Antibody Fv mutants against a DUF190 domain-containing protein

The target is a DUF190 domain-containing protein from an Alphaproteobacteria bacterium.

Target sequence: MQIPGEATRLRIHIGANDTFEREPLVDAIIARARAAGLAGATAWRGITGFGAASHIHRVELVLSHDLPVVIELIDDADRIEAFLPVVQQMIGTGLVTRDTVTVLRYGAITEEKREEE

Starting Fv, numbered sequentially along each chain: VH: QVQLVQSGAEVKKPGSSVKVSCKASGGSFEDYAFGWVRQAPGQGLEWVGSVHFKFGDTNYARKFQGRVTITADKSSNIAYMELTSLRFEDTAVYYCARLGGGGFGALPPRGVKPEDVWGQGTTVTVSS VL: QSALTQPPSASGSPGQSVTISCTGTYNDDGRVRLVSWYQQHAGKVPKLMIFEVSNRPSGVPDRFSGSKSGNTASLTVSGLQAEDEADYYCSSIDLAENNLVFGGGTKLTVL

Folding the sequences together gives this model.
């Protein structure tokens, strides 16, 4: 990946309690992204929202713990395109979006953190 | 360096099943998906499906859904394709391959031009 | 839609250029994605000639080139030689079917 340079950002919107083969879906997607050598993945939890089923998901809802989660992947366009079939196979319902971003900086996260001590 | 060696030719009757093996050797394969492609006599290439060696994830072409099972045994480095309820039109050469063009969990390593690896093919003949 | 359409045959004389088309009518954004081209001589396993639309693997001569315009990918073989006589297949990812798909193949004849 060229830095600085254009990259593709993929955002995958799922429920926090979604699963794939009895594992949390968020963890399953991140594990496969890591094994595929994608540059990185970040997941965050939404407070409230709704998707194609038009159900509102809230942190404070007594009857539901299926909160929205977004997984973000950023990499070269060709690598994101090659990973899309993996995502599509794993999700049932959900929103998947992509757009273009400019990457200004990227470094090795684990080793750089240790060295900064 | 990666080599794929497939099991020998099979002659089967309609309604039976066949299981073709593909042994990978000579390289790293844990982070790869391996695909199955068939070719009927005088016909083109047709995608059957794939399996990821590490995760066991499978992908099956819609035409074969319900009749095909593709598995990987990491300890032996062997992938398998089993096709059931065989028909005369299933007569074909079945290839296993690590396709260098990408897709279905088969990402090329960073900074290395991709290279495909094909097995020698396994002829499956369905006849009465 | 998952089919990739190729002409069933193409021909040219030695030294000429021949272009083989590969048209997909559907995908998630109306484009043919991650197109690869494979060459297959009679009785042999296929060989990757082009990946990611226009890139050549190591060992593939630069007279093989790929391009894409809209929903059609093209393989061009320039300086045609007798050994180029083979079947050629395009492939792409079909996200609607969640599958890899191959075109029907093009028999290239060198006259």
């Amino acid at each position: 990946m060229q830095i600085p340079g254009e990259a593709t950002r993929l955002r995958i919107h799922i429920g926090a309690n979604d699963t794939f083969e009895r594992e949390p879906l968020v963890d399953a997607i991140i594990a496969r992204a890591r094994a595929a050598g994608l540059a990185g993945a970040t997941a965050w939890r939404g407070i409230t929202g709704f998707g194609a089923a038009s159900h509102i998901h809230r942190v404070e809802l007594v009857l539901s713990h299926d909160l929205p989660v977004v997984i973000e992947l950023i990499d070269d366009a060709d690598r994101i395109e090659a990973f899309l079939p993996v995502v599509q196979q794993m999700i049932g319902t959900g929103l998947v979006t992509r757009d273009t971003v400019t990457v200004l900086r990227y470094g090795a996260i684990t080793e750089e953190k240790r060295e900064e001590e | 360096q990666v080599q794929l060696v497939q099991s020998g030719a099979e002659v089967k009757k309609p309604g039976s099943s066949v299981k073709v093996s593909c042994k990978a050797s000579g390289g790293s394969f844990e982070d790869y998906a391996f695909g199955w492609v068939r070719q009927a006599p005088g016909q083109g290439l047709e995608w059957v499906g794939s399996v990821h060696f590490k995760f066991g994830d499978t992908n099956y072409a819609r035409k074969f859904q319900g009749r095909v099972t593709i598995t990987a045994d990491k300890s032996s480095n062997i992938a398998y394709m089993e096709l059931t309820s065989l028909r005369f039109e299933d007569t074909a050469v079945y290839y296993c391959a690590r396709l260098g063009g990408g897709g279905f969990g088969a990402l090329p390593p960073r900074g290395v031009k991709p290279e495909d690896v094909w097995g020698q093919g396994t002829t499956v003949t369905v006849s009465s | 839609q998952s089919a990739l359409t190729q002409p069933p045959s193409a021909s040219g004389s030695p030294g000429q250029s021949v272009t083989i088309s590969c048209t997909g009518t559907y995908n998630d954004d109306g484009r043919v994605r991650l197109v690869s081209w494979y060459q297959q001589h009679a009785g042999k396993v296929p060989k990757l000639m082009i990946f990611e639309v226009s890139n050549r693997p190591s060992g593939v001569p630069d007279r093989f080139s790929g391009s894409k315009s809209g929903n059609t990918a093209s393989l061009t073989v320039s300086g045609l030689q007798a050994e180029d006589e083979a079947d050629y297949y395009c492939s792409s990812i079909d996200l609607a079917e969640n599958n890899l798909v191959f075109g029907g193949g093009t028999k290239l004849t060198v006259l």

All structures and changes in binding here are computed predictions, not measurements.

1. With heavy-chain F104I/L107Y/P109Q/R110N, is binding to the target tightened or loosened? Prediction: seemingly neither, so the starting Fv remains the working design. In CDR-H3, position 104 leaves target P85, Y107 keeps only target A36 of the leucine's partners, and N110 gives up a salt bridge to target D75. The pose shifts, and light-chain K68 gains a salt bridge to target D78. This, with the removal of a positive charge beside target R79, may offset the losses.

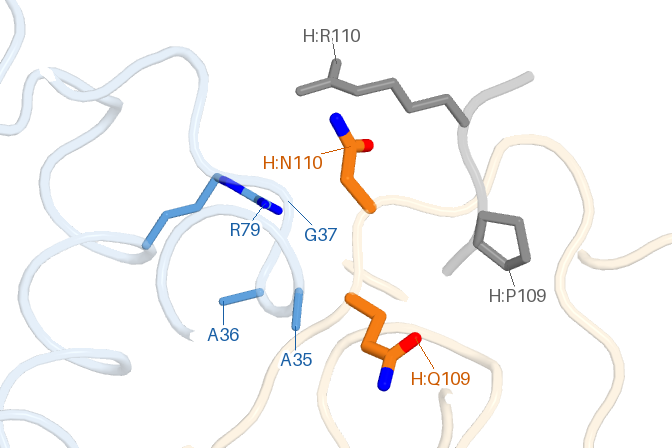
Heavy-chain R110N and P109Q near target A36 and R79, with the old binder laid onto the new pose, old side chains gray, new ones orange and target residues blue. Throughout, dashed lines are the polar contacts of just the one model drawn; the discussion ignores those that don't recur across predictions.

2. Could you say whether heavy-chain P108V/D116E with light-chain N99E is favourable for binding? Prediction: yes, favourable, and this mutant becomes the working design. Heavy-chain V108 keeps the proline's backbone hydrogen bond to target R79, while the other two positions make no lasting contact. The gains are nearby: heavy-chain F104 reaches target V86, L107 trades target A36 for F83, and R110 reaches target M1. Replacing a rigid proline may let CDR-H3 settle better, though no change is tested alone.

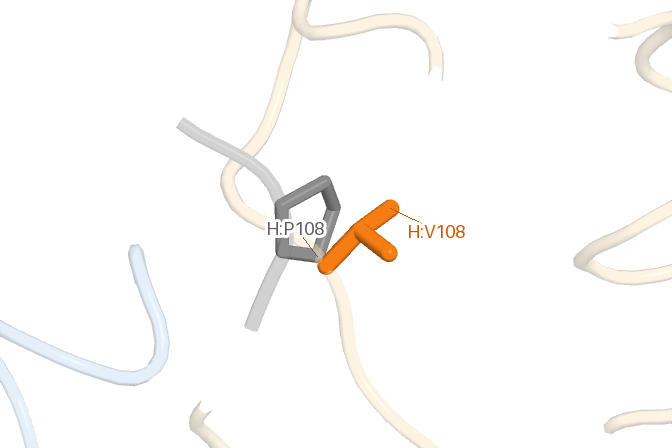
Heavy-chain P108V, with the old binder laid onto the new pose and no target residue close enough to draw.

3. Suppose heavy-chain F55I/F104L/P109F were introduced. What would happen to binding? Prediction: it would probably weaken greatly, so the working design stays. Before the changes, F55 in CDR-H2 lies against target A31, R32 and A35, F104 covers target P85, V86 and Q89, and P109 skims the surface. The mutant cannot be placed reliably. Smaller aliphatic side chains may cover these helical patches less well than rings, or F109 may crowd the loop.

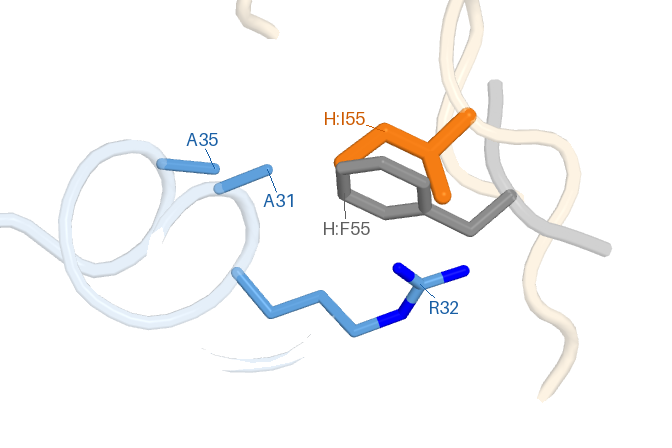
Heavy-chain F55I beside target A31, R32 and A35.

4. Does heavy-chain D57N/G101A/G103N with light-chain L34F weaken binding? Prediction: yes, severely, and the changes are dropped. Neutral asparagine cannot reproduce the salt bridge from heavy-chain D57 to target R32. Both glycines graze the target, possibly leaving little room for side chains, and phenylalanine adds bulk where light-chain L34 meets target D78 and A82. With no dependable pose, these explanations remain tentative.

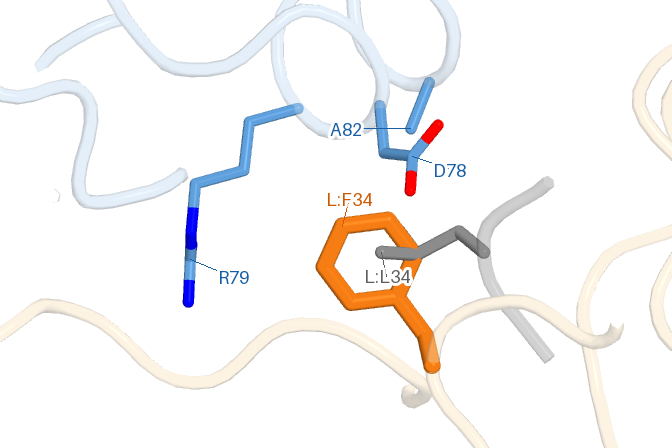
Light-chain L34F beside target D78, R79 and A82.

5. Can you tell me whether heavy-chain G101R/F104D with light-chain L95F/N98G improves or worsens binding? Prediction: it worsens it greatly, and the working design is kept. Heavy-chain D104 substitutes a charge for the ring on target P85 and V86, plausibly a poor match for nonpolar side chains. In CDR-L3, L95 rests on target E81 and N98 on target P85, a contact glycine has no side chain to make. No trustworthy pose emerges to separate the effects.

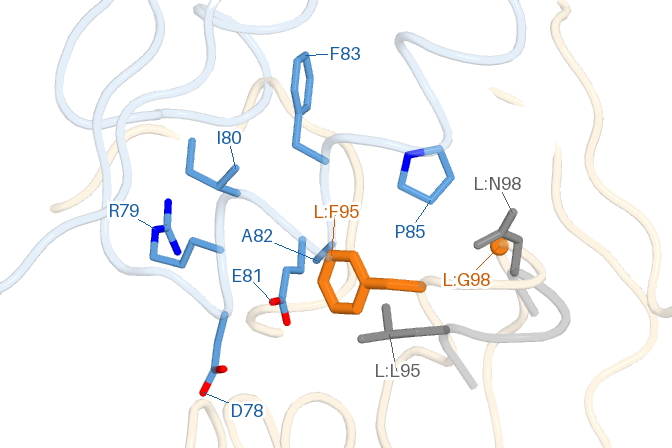
Light-chain L95F and N98G near target E81 and P85, with the mutant laid onto the earlier pose.

6. Is binding compromised by heavy-chain G101A/R110S with light-chain I93L/N98P? Prediction: yes, badly, so none is retained. In the working design, heavy-chain R110 forms salt bridges with target D75 and D76, and serine has neither the reach nor the charge for this. The light-chain changes alter residues lying on target A82 and P85, and proline also constrains the backbone. Any of these could contribute, since the mutant's placement is uncertain.

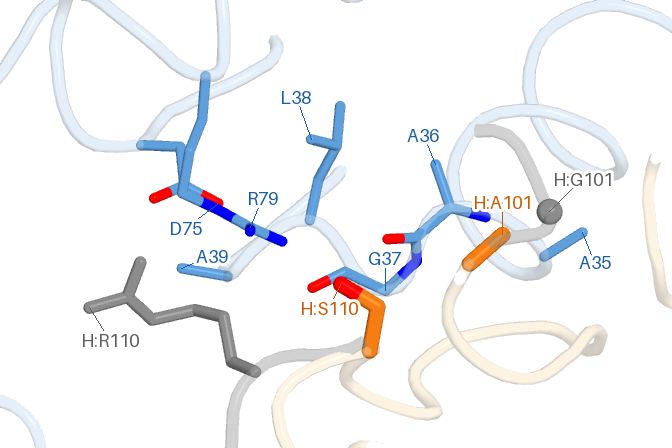
Heavy-chain R110S and G101A near target A36, D75 and R79, with the mutant laid onto the earlier pose.

7. With heavy-chain G101W/F104Y/L107T and light-chain L34I, is binding tightened or loosened? Prediction: loosened, by the look of it, and the working design stands. Heavy-chain T107 gains a hydrogen bond to the target A36 backbone but loses the leucine's packing on target R79 and F83. Heavy-chain Y104 loses target Q89, and W101 finds no stable partner. Light-chain I34 adds target E81, while light-chain R33 loses its salt bridge there. The new contacts apparently do not repay the losses.

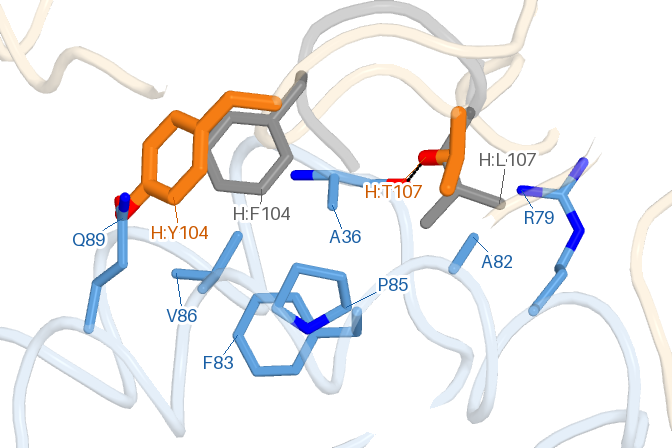
Heavy-chain L107T and F104Y near target A36, F83, P85 and V86.

8. Would heavy-chain S28T/F55W/G100N/A106F be favourable for binding? Prediction: yes, favourable, and all four changes join the working design. W55 rests on the same target residues as the phenylalanine, A31, R32 and A35, and its larger ring may cover them more fully. The other three make no persistent contact, although N100 and F106 could shape CDR-H3, where P109 now packs against target A36. Light-chain R33 loses packing on target E81 but keeps the salt bridge. No single change can take the credit.

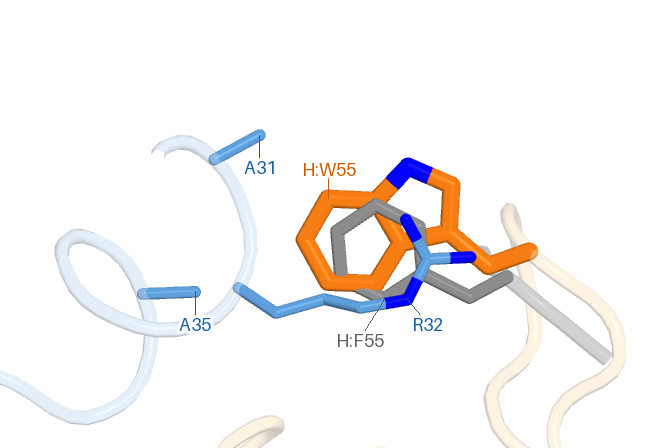
Heavy-chain F55W beside target A31, R32 and A35.

9. Suppose heavy-chain L107A/K113L and light-chain E52N were introduced. What would happen to binding? Prediction: it would probably fall sharply, so the mutant is set aside. Heavy-chain L107 nestles among target A36, R79, A82 and F83, a space alanine is likely too small to fill. Light-chain N52 lacks the charge that pairs E52 with target R79, while heavy-chain K113 has no regular contact to lose. The mutant yields no convincing pose.

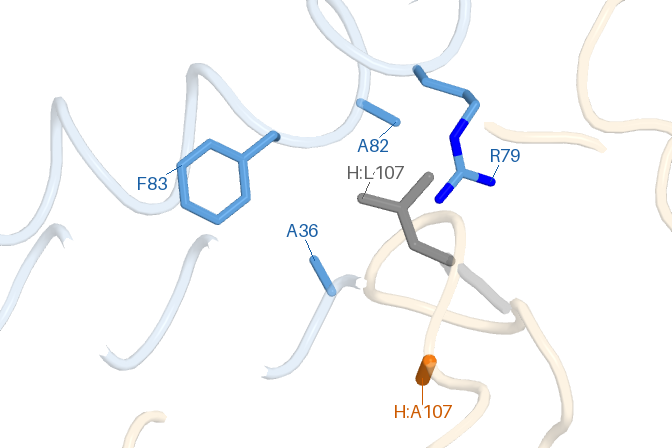
Heavy-chain L107A near target A36, R79, A82 and F83, with the mutant laid onto the earlier pose.

10. Does heavy-chain L107I/R110Y with light-chain R33K weaken binding? Prediction: yes, by a wide margin, and the working design is unchanged. Light-chain K33 preserves the salt bridge to target E81, but heavy-chain I107 and P109 both lose target A36. Heavy-chain Y110 hydrogen-bonds to target D75 and R79 in place of the arginine's salt bridges to target D75 and D76. Those charge pairs may matter more here than in the starting Fv, where the pose shifted upon losing R110.

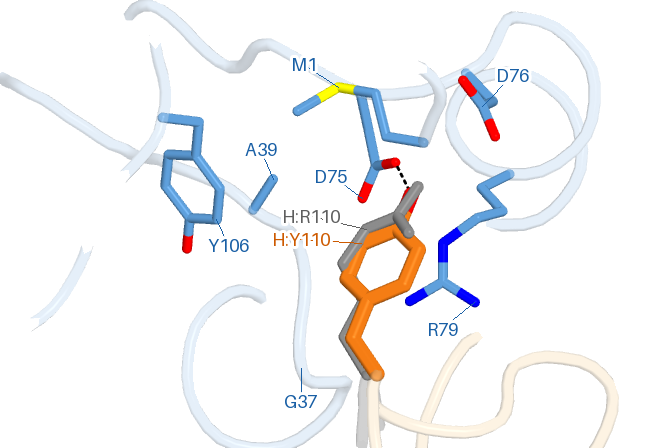
Heavy-chain R110Y near target D75, D76 and R79.

11. Can you tell me whether heavy-chain D57I/G102L with light-chain R31Y/E52Q improves or worsens binding? Prediction: it worsens it markedly, so these changes are discarded. Heavy-chain I57 and L102 both gain packing on target V86, and L102 also meets target R32 and A36. However, salt bridges disappear between heavy-chain D57 and target R32, light-chain R31 and target E81, and light-chain E52 and target R79. Extra nonpolar contact seems a poor exchange for complementary charges.

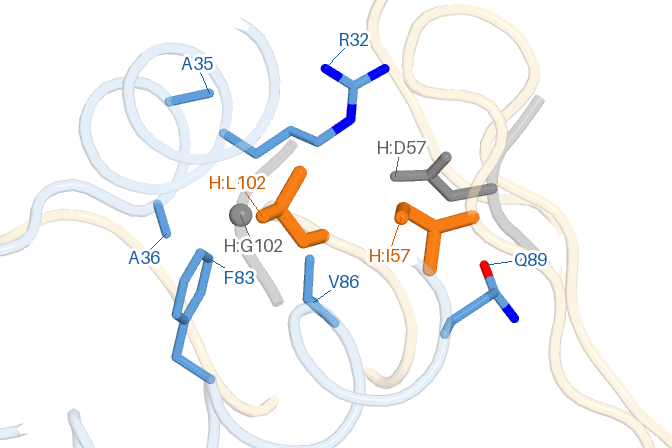
Heavy-chain G102L and D57I near target R32, A36 and V86.

12. Is binding compromised by heavy-chain G111L/K113L with light-chain L95F? Prediction: yes, heavily, and the working design holds. Heavy-chain G111 only brushes target E111, heavy-chain K113 has no consistent partner, and light-chain L95 leans on target E81. These sparse contacts do not explain why no reliable pose is found. CDR-H3 may need the glycine's flexibility, or the light-chain ring may fit poorly.

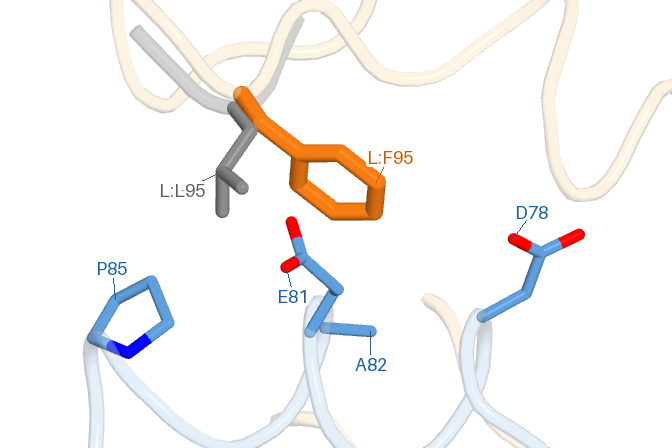
Light-chain L95F near target D78, E81, A82 and P85.

13. With heavy-chain D57W/G111D and light-chain R33F/L95H, is binding tightened or loosened? Prediction: much loosened, by the look of it, and nothing is carried forward. Aromatic rings replace heavy-chain D57 and light-chain R33, which form salt bridges with target R32 and E81 respectively. Heavy-chain D111 could also bring a negative charge near target E111. Poorer charge matching is a plausible cause, but the pose is too uncertain to confirm it.

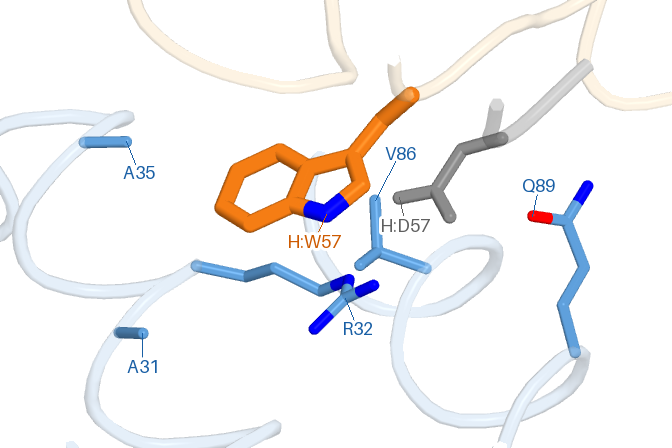
Heavy-chain D57W near target R32, V86 and Q89.

14. Would heavy-chain F104Y/L107D/K113R with light-chain E52R be favourable for binding? Prediction: no, highly unfavourable, and the working design remains. Heavy-chain D107 puts a charge where leucine packs against target A36, A82 and F83. Light-chain R52 reverses the charge facing target R79, potentially turning attraction into repulsion. These seem likelier causes than the two conservative changes, though the model cannot settle on a pose.

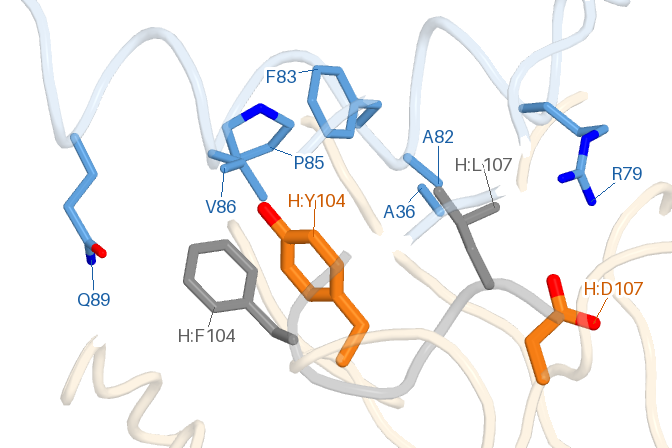
Heavy-chain F104Y and L107D near target A36, F83, P85 and V86, with the mutant laid onto the earlier pose.

The best design overall is mutant 8, carrying heavy-chain S28T/F55W/G100N/A106F/P108V/D116E and light-chain N99E. It is predicted to bind far better than the starting Fv, with moderate confidence in the modelled interface.

Final sequence: VH: QVQLVQSGAEVKKPGSSVKVSCKASGGTFEDYAFGWVRQAPGQGLEWVGSVHFKWGDTNYARKFQGRVTITADKSSNIAYMELTSLRFEDTAVYYCARLNGGGFGFLVPRGVKPEEVWGQGTTVTVSS VL: QSALTQPPSASGSPGQSVTISCTGTYNDDGRVRLVSWYQQHAGKVPKLMIFEVSNRPSGVPDRFSGSKSGNTASLTVSGLQAEDEADYYCSSIDLAENELVFGGGTKLTVL

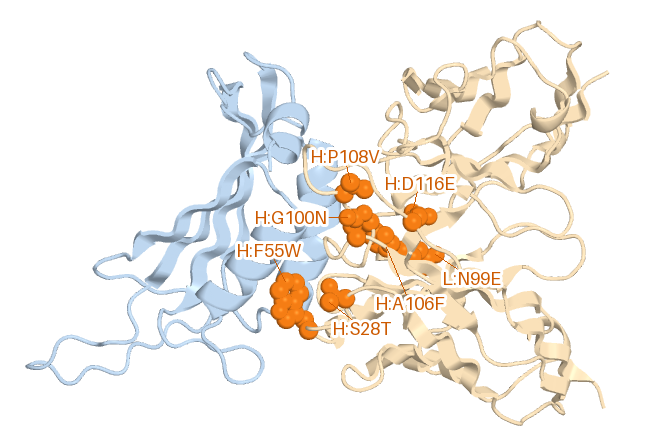
The whole final complex, with the target pale blue, the binder pale orange and side chains that differ from the start as orange spheres.

For this target, the predictions favour nonpolar packing on its helices, supported by matched charges. Packing comes from a large aromatic at heavy-chain 55 against target A31, R32 and A35, phenylalanine at heavy-chain 104 over target P85 and V86, and leucine at heavy-chain 107 beside target A82 and F83. Heavy-chain V108 and T58 add backbone hydrogen bonds to target R79 and Q89.

The favoured charges are acidic heavy-chain D57 and light-chain E52 opposite target R32 and R79, basic heavy-chain R110 opposite target D75 and D76, and basic light-chain R31, R33 and K68 opposite target E81 and D78.

The predictions disfavour neutralising or reversing those charges, putting small or charged side chains at heavy-chain 104 or 107, enlarging heavy-chain glycines 101–103 and 111, and placing a ring at light-chain 95. Every mutant combines several changes, so each single-position preference is an inference.